Substitutions in a minibinder against a DUF3846 domain-containing protein

The target was a DUF3846 domain-containing protein from Bacillaceae.

Target sequence: MAKISALVLKPERDFAAKSVPSDPQGIQKFVGGSPIMTRLVDGIVVVSNESATENDPLNFTIFQRHNDHVHELGKLYGDAVFAAESDKGLTSLDKDQKQAVKEWFQFGRDRLLLNE

Starting binder sequence: MSFGEGGNEVFAMILRGLREIDPEAYRRAAAIYEEFVRRALAAGLRRLSREDQRELMRLLREEADFDIVLGPEPPQ

Predicted structure:
Amino acid sequence: MAKISALVLKPERDFAAKSVPSDPQGIQKFVGGSPIMTRLVDGIVVVSNESATENDPLNFTIFQRHNDHVHELGKLYGDAVFAAESDKGLTSLDKDQKQAVKEWFQFGRDRLLLNE
Amino acid sequence: MSFGEGGNEVFAMILRGLREIDPEAYRRAAAIYEEFVRRALAAGLRRLSREDQRELMRLLREEADFDIVLGPEPPQ
Repeated sequence: MAKISALVLKPERDFAAKSVPSDPQGIQKFVGGSPIMTRLVDGIVVVSNESATENDPLNFTIFQRHNDHVHELGKLYGDAVFAAESDKGLTSLDKDQKQAVKEWFQFGRDRLLLNE
Repeated sequence: MSFGEGGNEVFAMILRGLREIDPEAYRRAAAIYEEFVRRALAAGLRRLSREDQRELMRLLREEADFDIVLGPEPPQ
């Protein structure tokens, strides 16, 4: 099965660039269960375990920043795989998409997102 | 779980959150989003293209002063 260039993120770990299978059965091993896709922006998706709950380790929270207020949009538990999506399914992240994912995570430790 | 129009659940989540905290910004953001969705639907798409997602996010940042953040802790 074709493999794609993805970013794997485990709770409390740094991103790991990995070549992962693009099909649901292959992805299942990386997320620990039936994969579910959350579509973000810029053609980027995050795949996680559909069965993961608050009883599993929290990976990250999706926030909306508006003015000086922050609103929680959702939480993701367990292991995560960031990939791109096309009309043919999951595809490799390109350099710009990998950079975008990393920038989204800089907000809590870095001022770059706050100054834009 | 089915996605709303345009197929990108993050934008629906953003608009729903904005509607609660800043209705005027919500109206501006929703108008922009609706135009992008209308164009995508007219082109036979079930979701926004990558390029349109990027442009929509850029316009929302400019018009509604908001952003998406991922992290283990909420910003202070």

All structures and binding outcomes were computed predictions, and none was measured.

The first design made M13N, D22Q and F66L in the parent sequence, meaning the best binder so far. The original residues had rested against target L73, H66 and Q64, respectively, with D22 also making a hydrogen bond. The change was predicted to hurt binding severely, and no reliable bound arrangement emerged. Lost nonpolar surface may have contributed, but the three effects could not be separated.

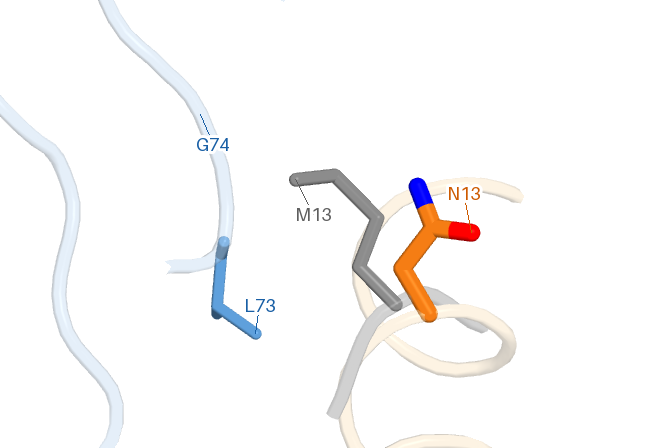
M13N overlaid on the parent pose near target L73 and G74, with the old side chain gray, the new one orange and target residues blue. The close-ups each come from a single predicted structure, whose polar contacts are dashed; the description keeps to bonds found in a majority of the models.

V69L altered the binder's strand, where valine had touched target F107 and made a backbone hydrogen bond to F63. The variant's predicted affinity was similar to that of the parent sequence, which was retained. Leucine kept both contacts and added packing against target F63 and R65, so the site apparently had room for a larger side chain.

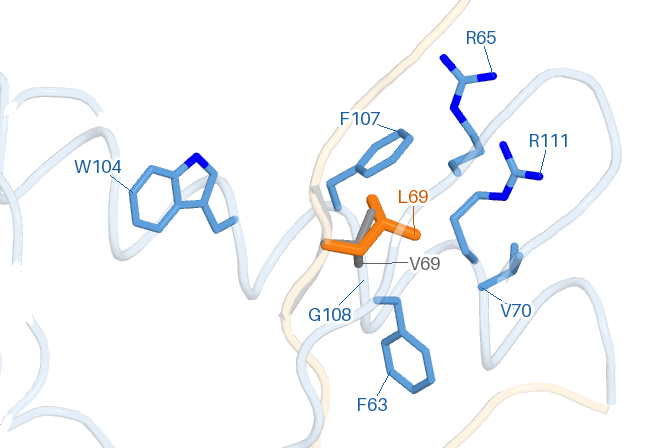
V69L among target F63, R65, V70 and F107.

I14H and L18Q lay in the binder's first helix, where the I14 backbone had hydrogen-bonded to target Q64 and L18 had leaned on target H66. Swapped into the parent sequence, the pair greatly impaired predicted binding. The binder could not be placed with confidence, perhaps because this helix face needed its hydrophobic character.

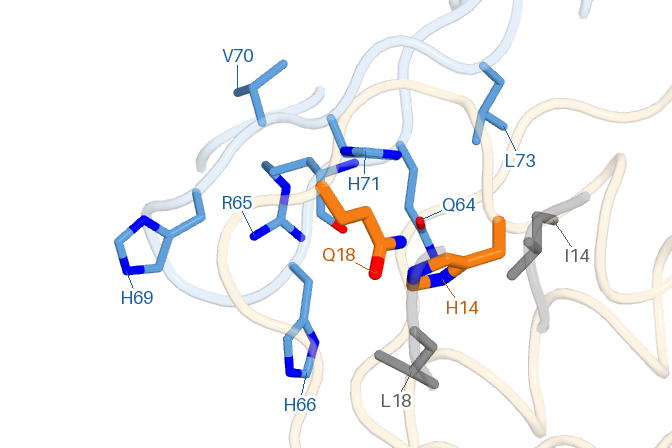
I14H and L18Q overlaid on the parent pose near target Q64, H66 and H71.

The next design combined R47E with V69F, replacing the valine beside target F107. Binder R47 had formed a salt bridge with target E85 but lay near the like charge of target R39. The change was predicted to be neutral for binding and was not kept. Glutamate paired with target R39, and phenylalanine touched target F63, V70, F107 and G108. The lost E85 pairing and a lost bond from binder I14 to target Q64 may have offset these gains.

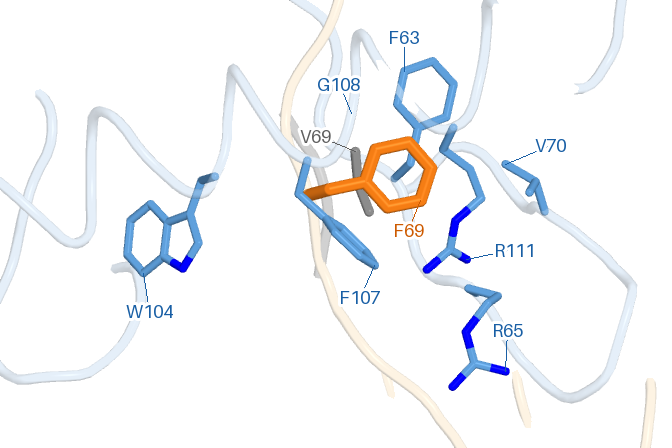
V69F among target F63, V70, F107 and G108.

E9R, A25N and D67Q came together. Binder E9 had only grazed target M37 through R39, A25 had brushed target H66, and D67 had paired its backbone with target R65. Predicted affinity was far lower than for the parent sequence. There was no dependable complex to inspect, although removing acids and adding a positive charge near target arginines was plausibly unfavorable.

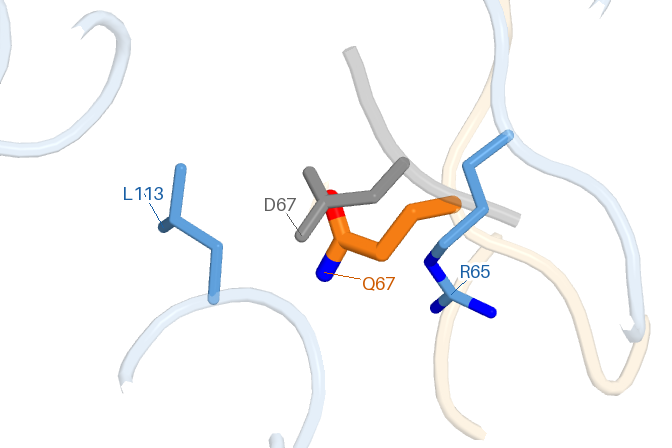
D67Q overlaid on the parent pose near target R65 and L113.

Another design carried V10E, I21N and D65T. Binder V10 had packed against target R39 and L40, I21 against target H66, and the D65 backbone had bonded to target H66 and N67. The change was predicted to hurt binding. The binder's position became uncertain, possibly because two hydrophobic contacts had been handed to polar groups that are costly to bury.

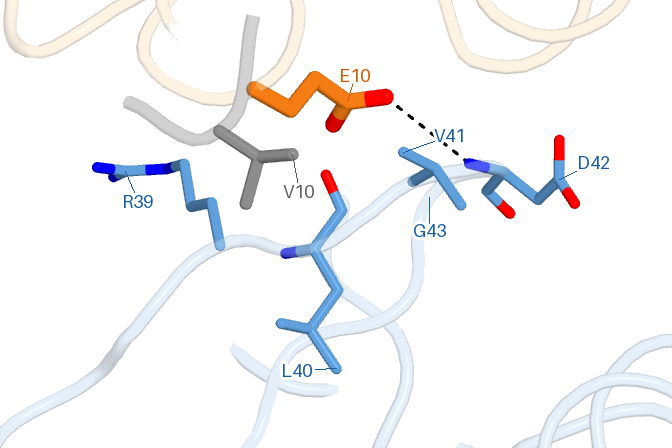
V10E near target R39, L40 and V41.

I14M and L18F replaced the first-helix residues that had met target Q64 and H66. In the parent sequence, they impaired computed binding and left no trustworthy pose. Since both replacements were hydrophobic, shape probably mattered on this helix face as well as polarity.

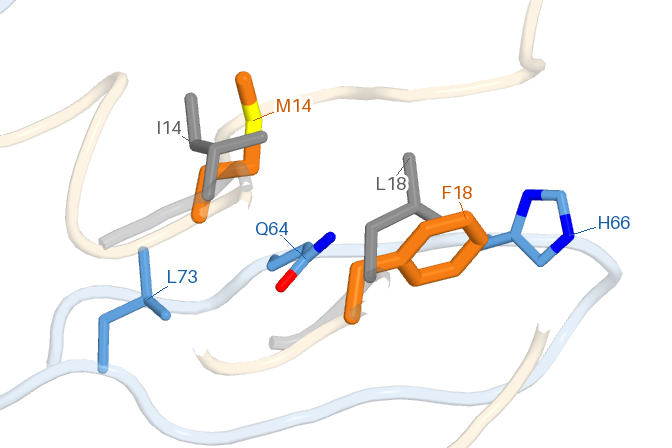
I14M and L18F near target Q64, H66 and L73.

F66Y added a hydroxyl to the binder ring that had lain against target Q64. The variant was similar to the parent sequence in predicted affinity and was set aside. Tyrosine kept the packing and hydrogen-bonded to Q64, while binder I14 lost its bond to that residue, suggesting an even exchange.

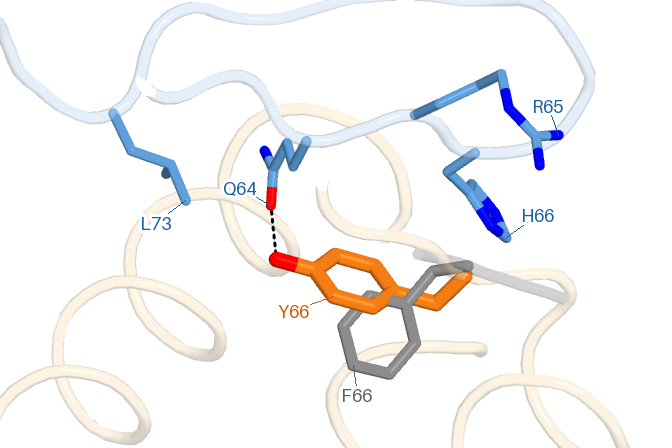
F66Y beside target Q64, R65 and H66.

M13L and D67E changed a helix residue touching target L73 and a strand residue backbone-paired with target R65. The change was neutral for predicted binding and was not adopted. Both contacts survived, and glutamate added a salt bridge to R65. The loss of a backbone bond between binder D65 and target N67 may have cancelled any benefit.

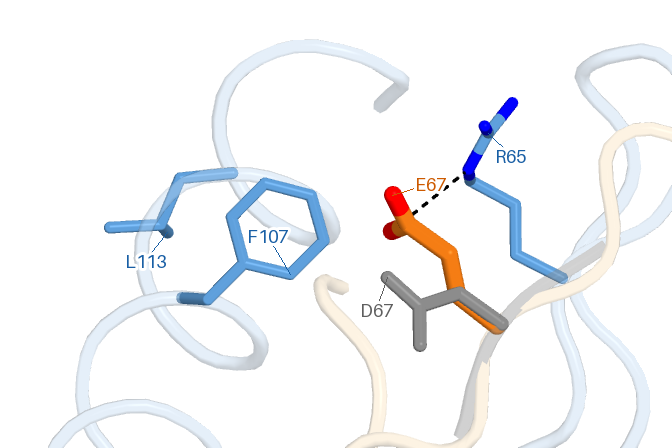
D67E near target R65, F107 and L113.

G17H, R61N and V69F were made together. Binder G17 had scarcely reached target Q64 and H71, R61 had lacked a steady partner, and V69 had touched target F107. Swapped into the parent sequence, the substitutions greatly boosted predicted binding, and all three were carried forward.

Histidine lay against target H71 and L73, asparagine brushed target R65, and phenylalanine contacted target F63, V70, G108 and R111. Binder F3 also gained packing, while I14 and D65 each lost a backbone hydrogen bond. Better filling of the interface was a likely explanation, but no substitution could take sole credit, and V69F had already appeared in a neutral pair.

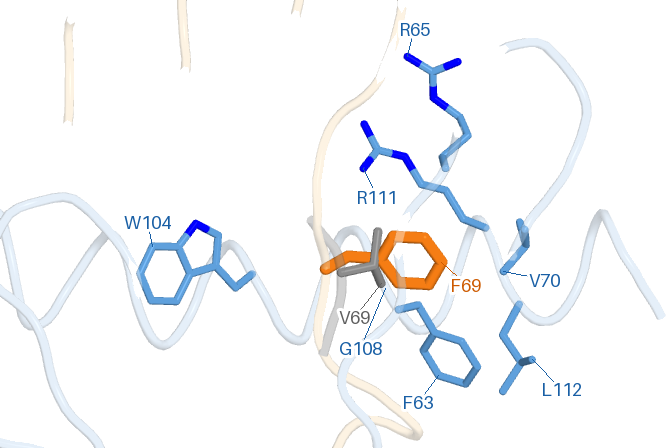
V69F among target F63, V70, G108 and R111.

M13L and D67E, facing target L73 and R65, were next joined by L70I. Binder L70 had nestled among target F60, I62, F82, W104 and F105, with a backbone bond to W104. The variant's predicted affinity was far lower than that of the new parent sequence. Isoleucine lost that bond and the I62 and F82 contacts, and binder L13 barely reached target L73. The other two substitutions had been neutral in the earlier background, which suggested, without proving, that a side chain branched near the backbone fitted position 70 poorly.

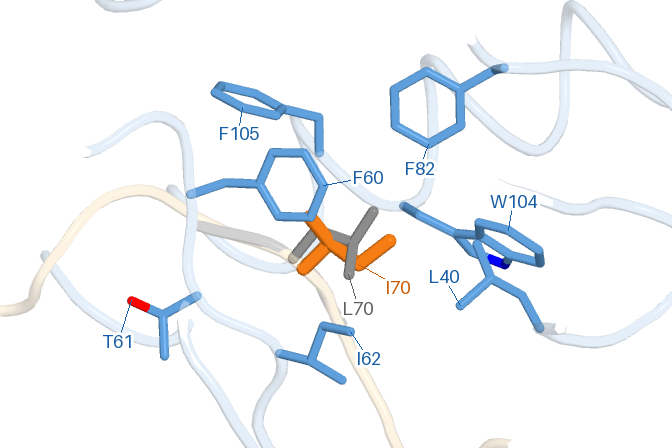
L70I among target F60, I62, F82, W104 and F105.

R54A and F69E replaced an arginine salt-bridged to target D42 and the ring lying against target F63, V70, G108 and R111. The change was predicted to hurt binding badly. No convincing complex was obtained. Placing a carboxylate on a largely nonpolar patch, losing the salt bridge, or both could have been responsible.

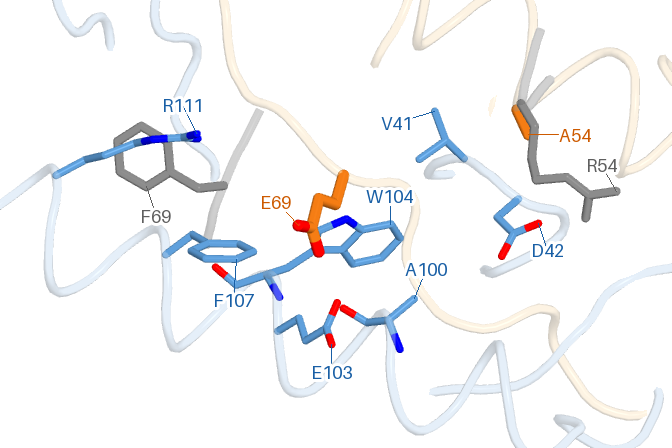
F69E and R54A overlaid on the parent pose with target D42, W104, F107 and R111.

E9D shortened a loop residue that had skimmed target R39, and the accompanying L70Y changed the leucine in the target's aromatic cluster around F60 and W104. Predicted affinity was higher, and this variant became the parent sequence. Aspartate remained peripheral, whereas tyrosine kept target F60, I62, W104 and F105 and reached L40. Like isoleucine, it gave up target F82 and the W104 backbone bond, so broader packing that included I62 may have made the difference, although L70Y was not tested alone.

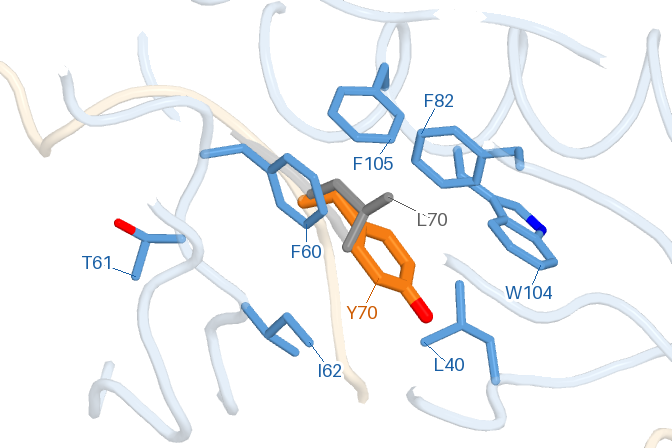
L70Y among target L40, F60, I62, W104 and F105.

D65Y, D67K and G71N lay in and beside the binder's strand. Both aspartates had formed salt bridges with target R65, D67 also with target R111, and G71 had paired its backbone with target T61. Introduced into the parent sequence, the substitutions impaired modelled binding. The binder shifted, losing those salt bridges and its backbone bonds to target T61, F63 and R65. Repulsion of the lysine and crowding at the former glycine were both plausible causes.

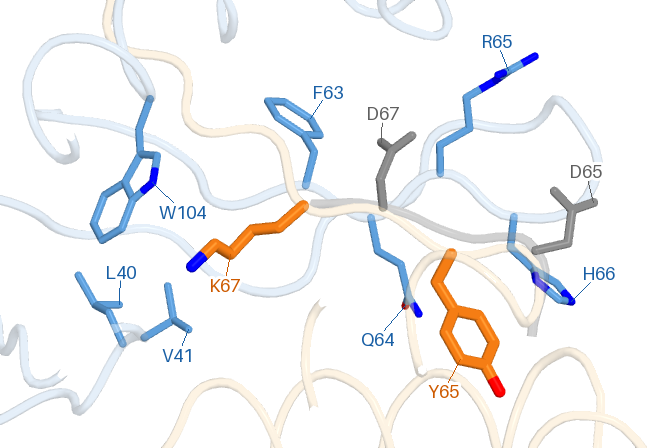
D67K and D65Y near target F63, Q64, R65 and H66.

F66V replaced the strand phenylalanine that now rested on target Q64 and H66. The change was predicted to help binding and was carried forward. Valine preserved both contacts, and new hydrogen bonds linked binder H17 to target Q64 and binder D22 and D65 to target N67, although binder I68 lost touch with Q64. A compact residue that favors strands may have let its neighbors settle more closely.

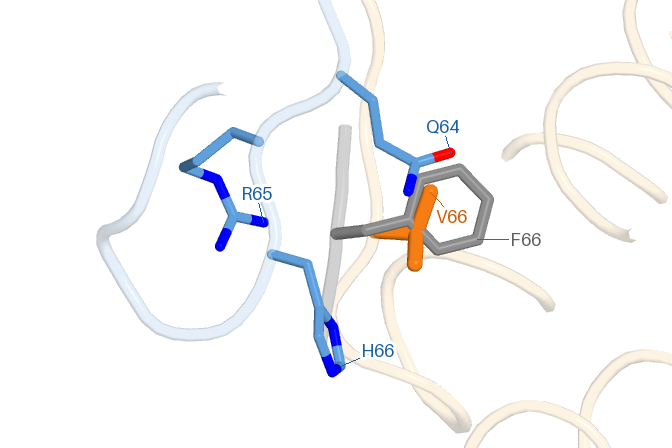
F66V beside target Q64, R65 and H66.

M1K was paired with H17S. Binder M1 had lightly touched target A52 and K75, while H17 had bonded to target Q64 and packed against H71 and L73. Predicted affinity was similar to that of the parent sequence, which stayed in place. Lysine found no steady partner, and serine kept the Q64 bond without the packing. The histidine ring therefore seemed dispensable in this background.

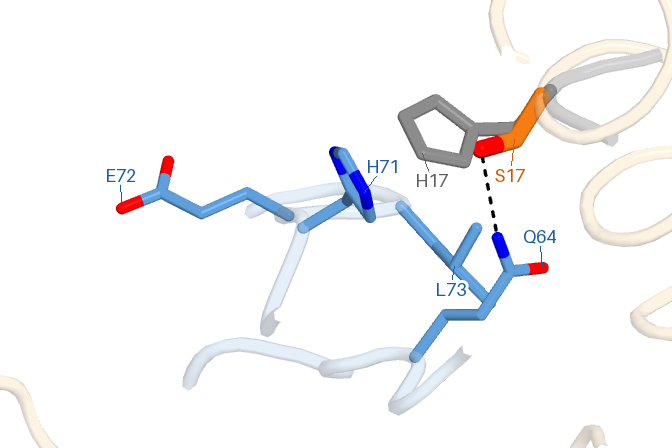
H17S near target Q64, H71 and L73.

M1L, Q53G and V66W changed the loosely engaged first residue, a helix glutamine that had touched target V41 and bonded to the D42 and G43 backbone, and the valine on target Q64 and H66. Swapped into the parent sequence, they sharply impaired predicted binding. Leucine engaged target R39, but glycine held none of the glutamine's contacts, and tryptophan lost Q64. The missing glutamine, a less stable helix and the bulky ring could each have contributed.

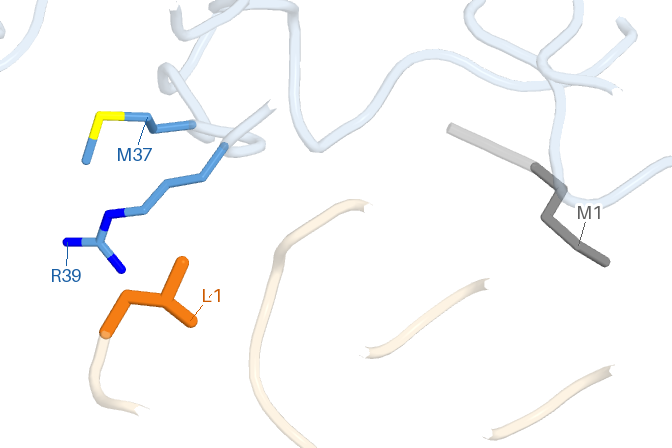
M1L near target M37 and R39, with the parent binder overlaid on the variant's pose.

The best design overall carried E9D, G17H, R61N, F66V, V69F and L70Y. Its interface was modelled with confidence, and its predicted binding was far better than that of the starting binder.

Final binder sequence: MSFGEGGNDVFAMILRHLREIDPEAYRRAAAIYEEFVRRALAAGLRRLSREDQRELMRLLNEEADVDIFYGPEPPQ

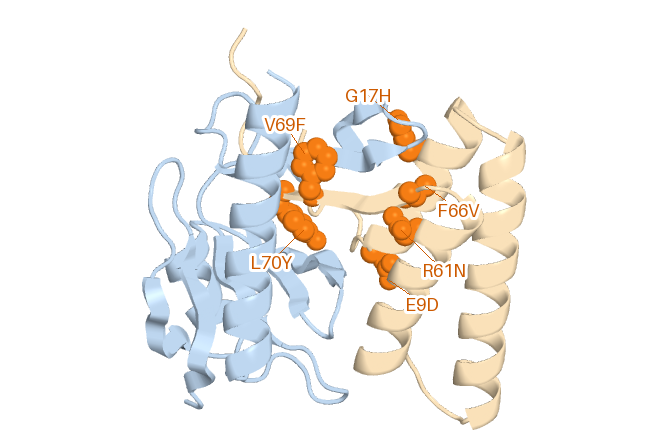
The whole final complex, with the target pale blue, the binder pale orange and side chains that differ from the start as orange spheres.

The predictions favored a binder strand whose positions 67, 69 and 71 paired with the backbone of target R65, F63 and T61. Along it, they favored a compact valine at 66, an acid at 67 facing target R65 and R111, phenylalanine at 69 against target F63 and F107, tyrosine at 70 among target L40, F60, I62, W104 and F105, and glycine at 71. Of these preferences, only the valine was isolated by a single substitution.

Around the strand, the favored designs kept hydrophobic binder residues at 10, 13, 18 and 21 against target L40, L73 and H66, and a side chain at 17 able to hydrogen-bond to target Q64. In the best model, binder F3 covered target V46, I62 and L76, while binder R50, Q53 and R54 held the target loop around D42. Designs fared worse in prediction when their substitutions included polar residues at those hydrophobic helix positions, loss of the acid at 67, a charge at 69, isoleucine at 70, tryptophan at 66, or truncation at 53 or 54.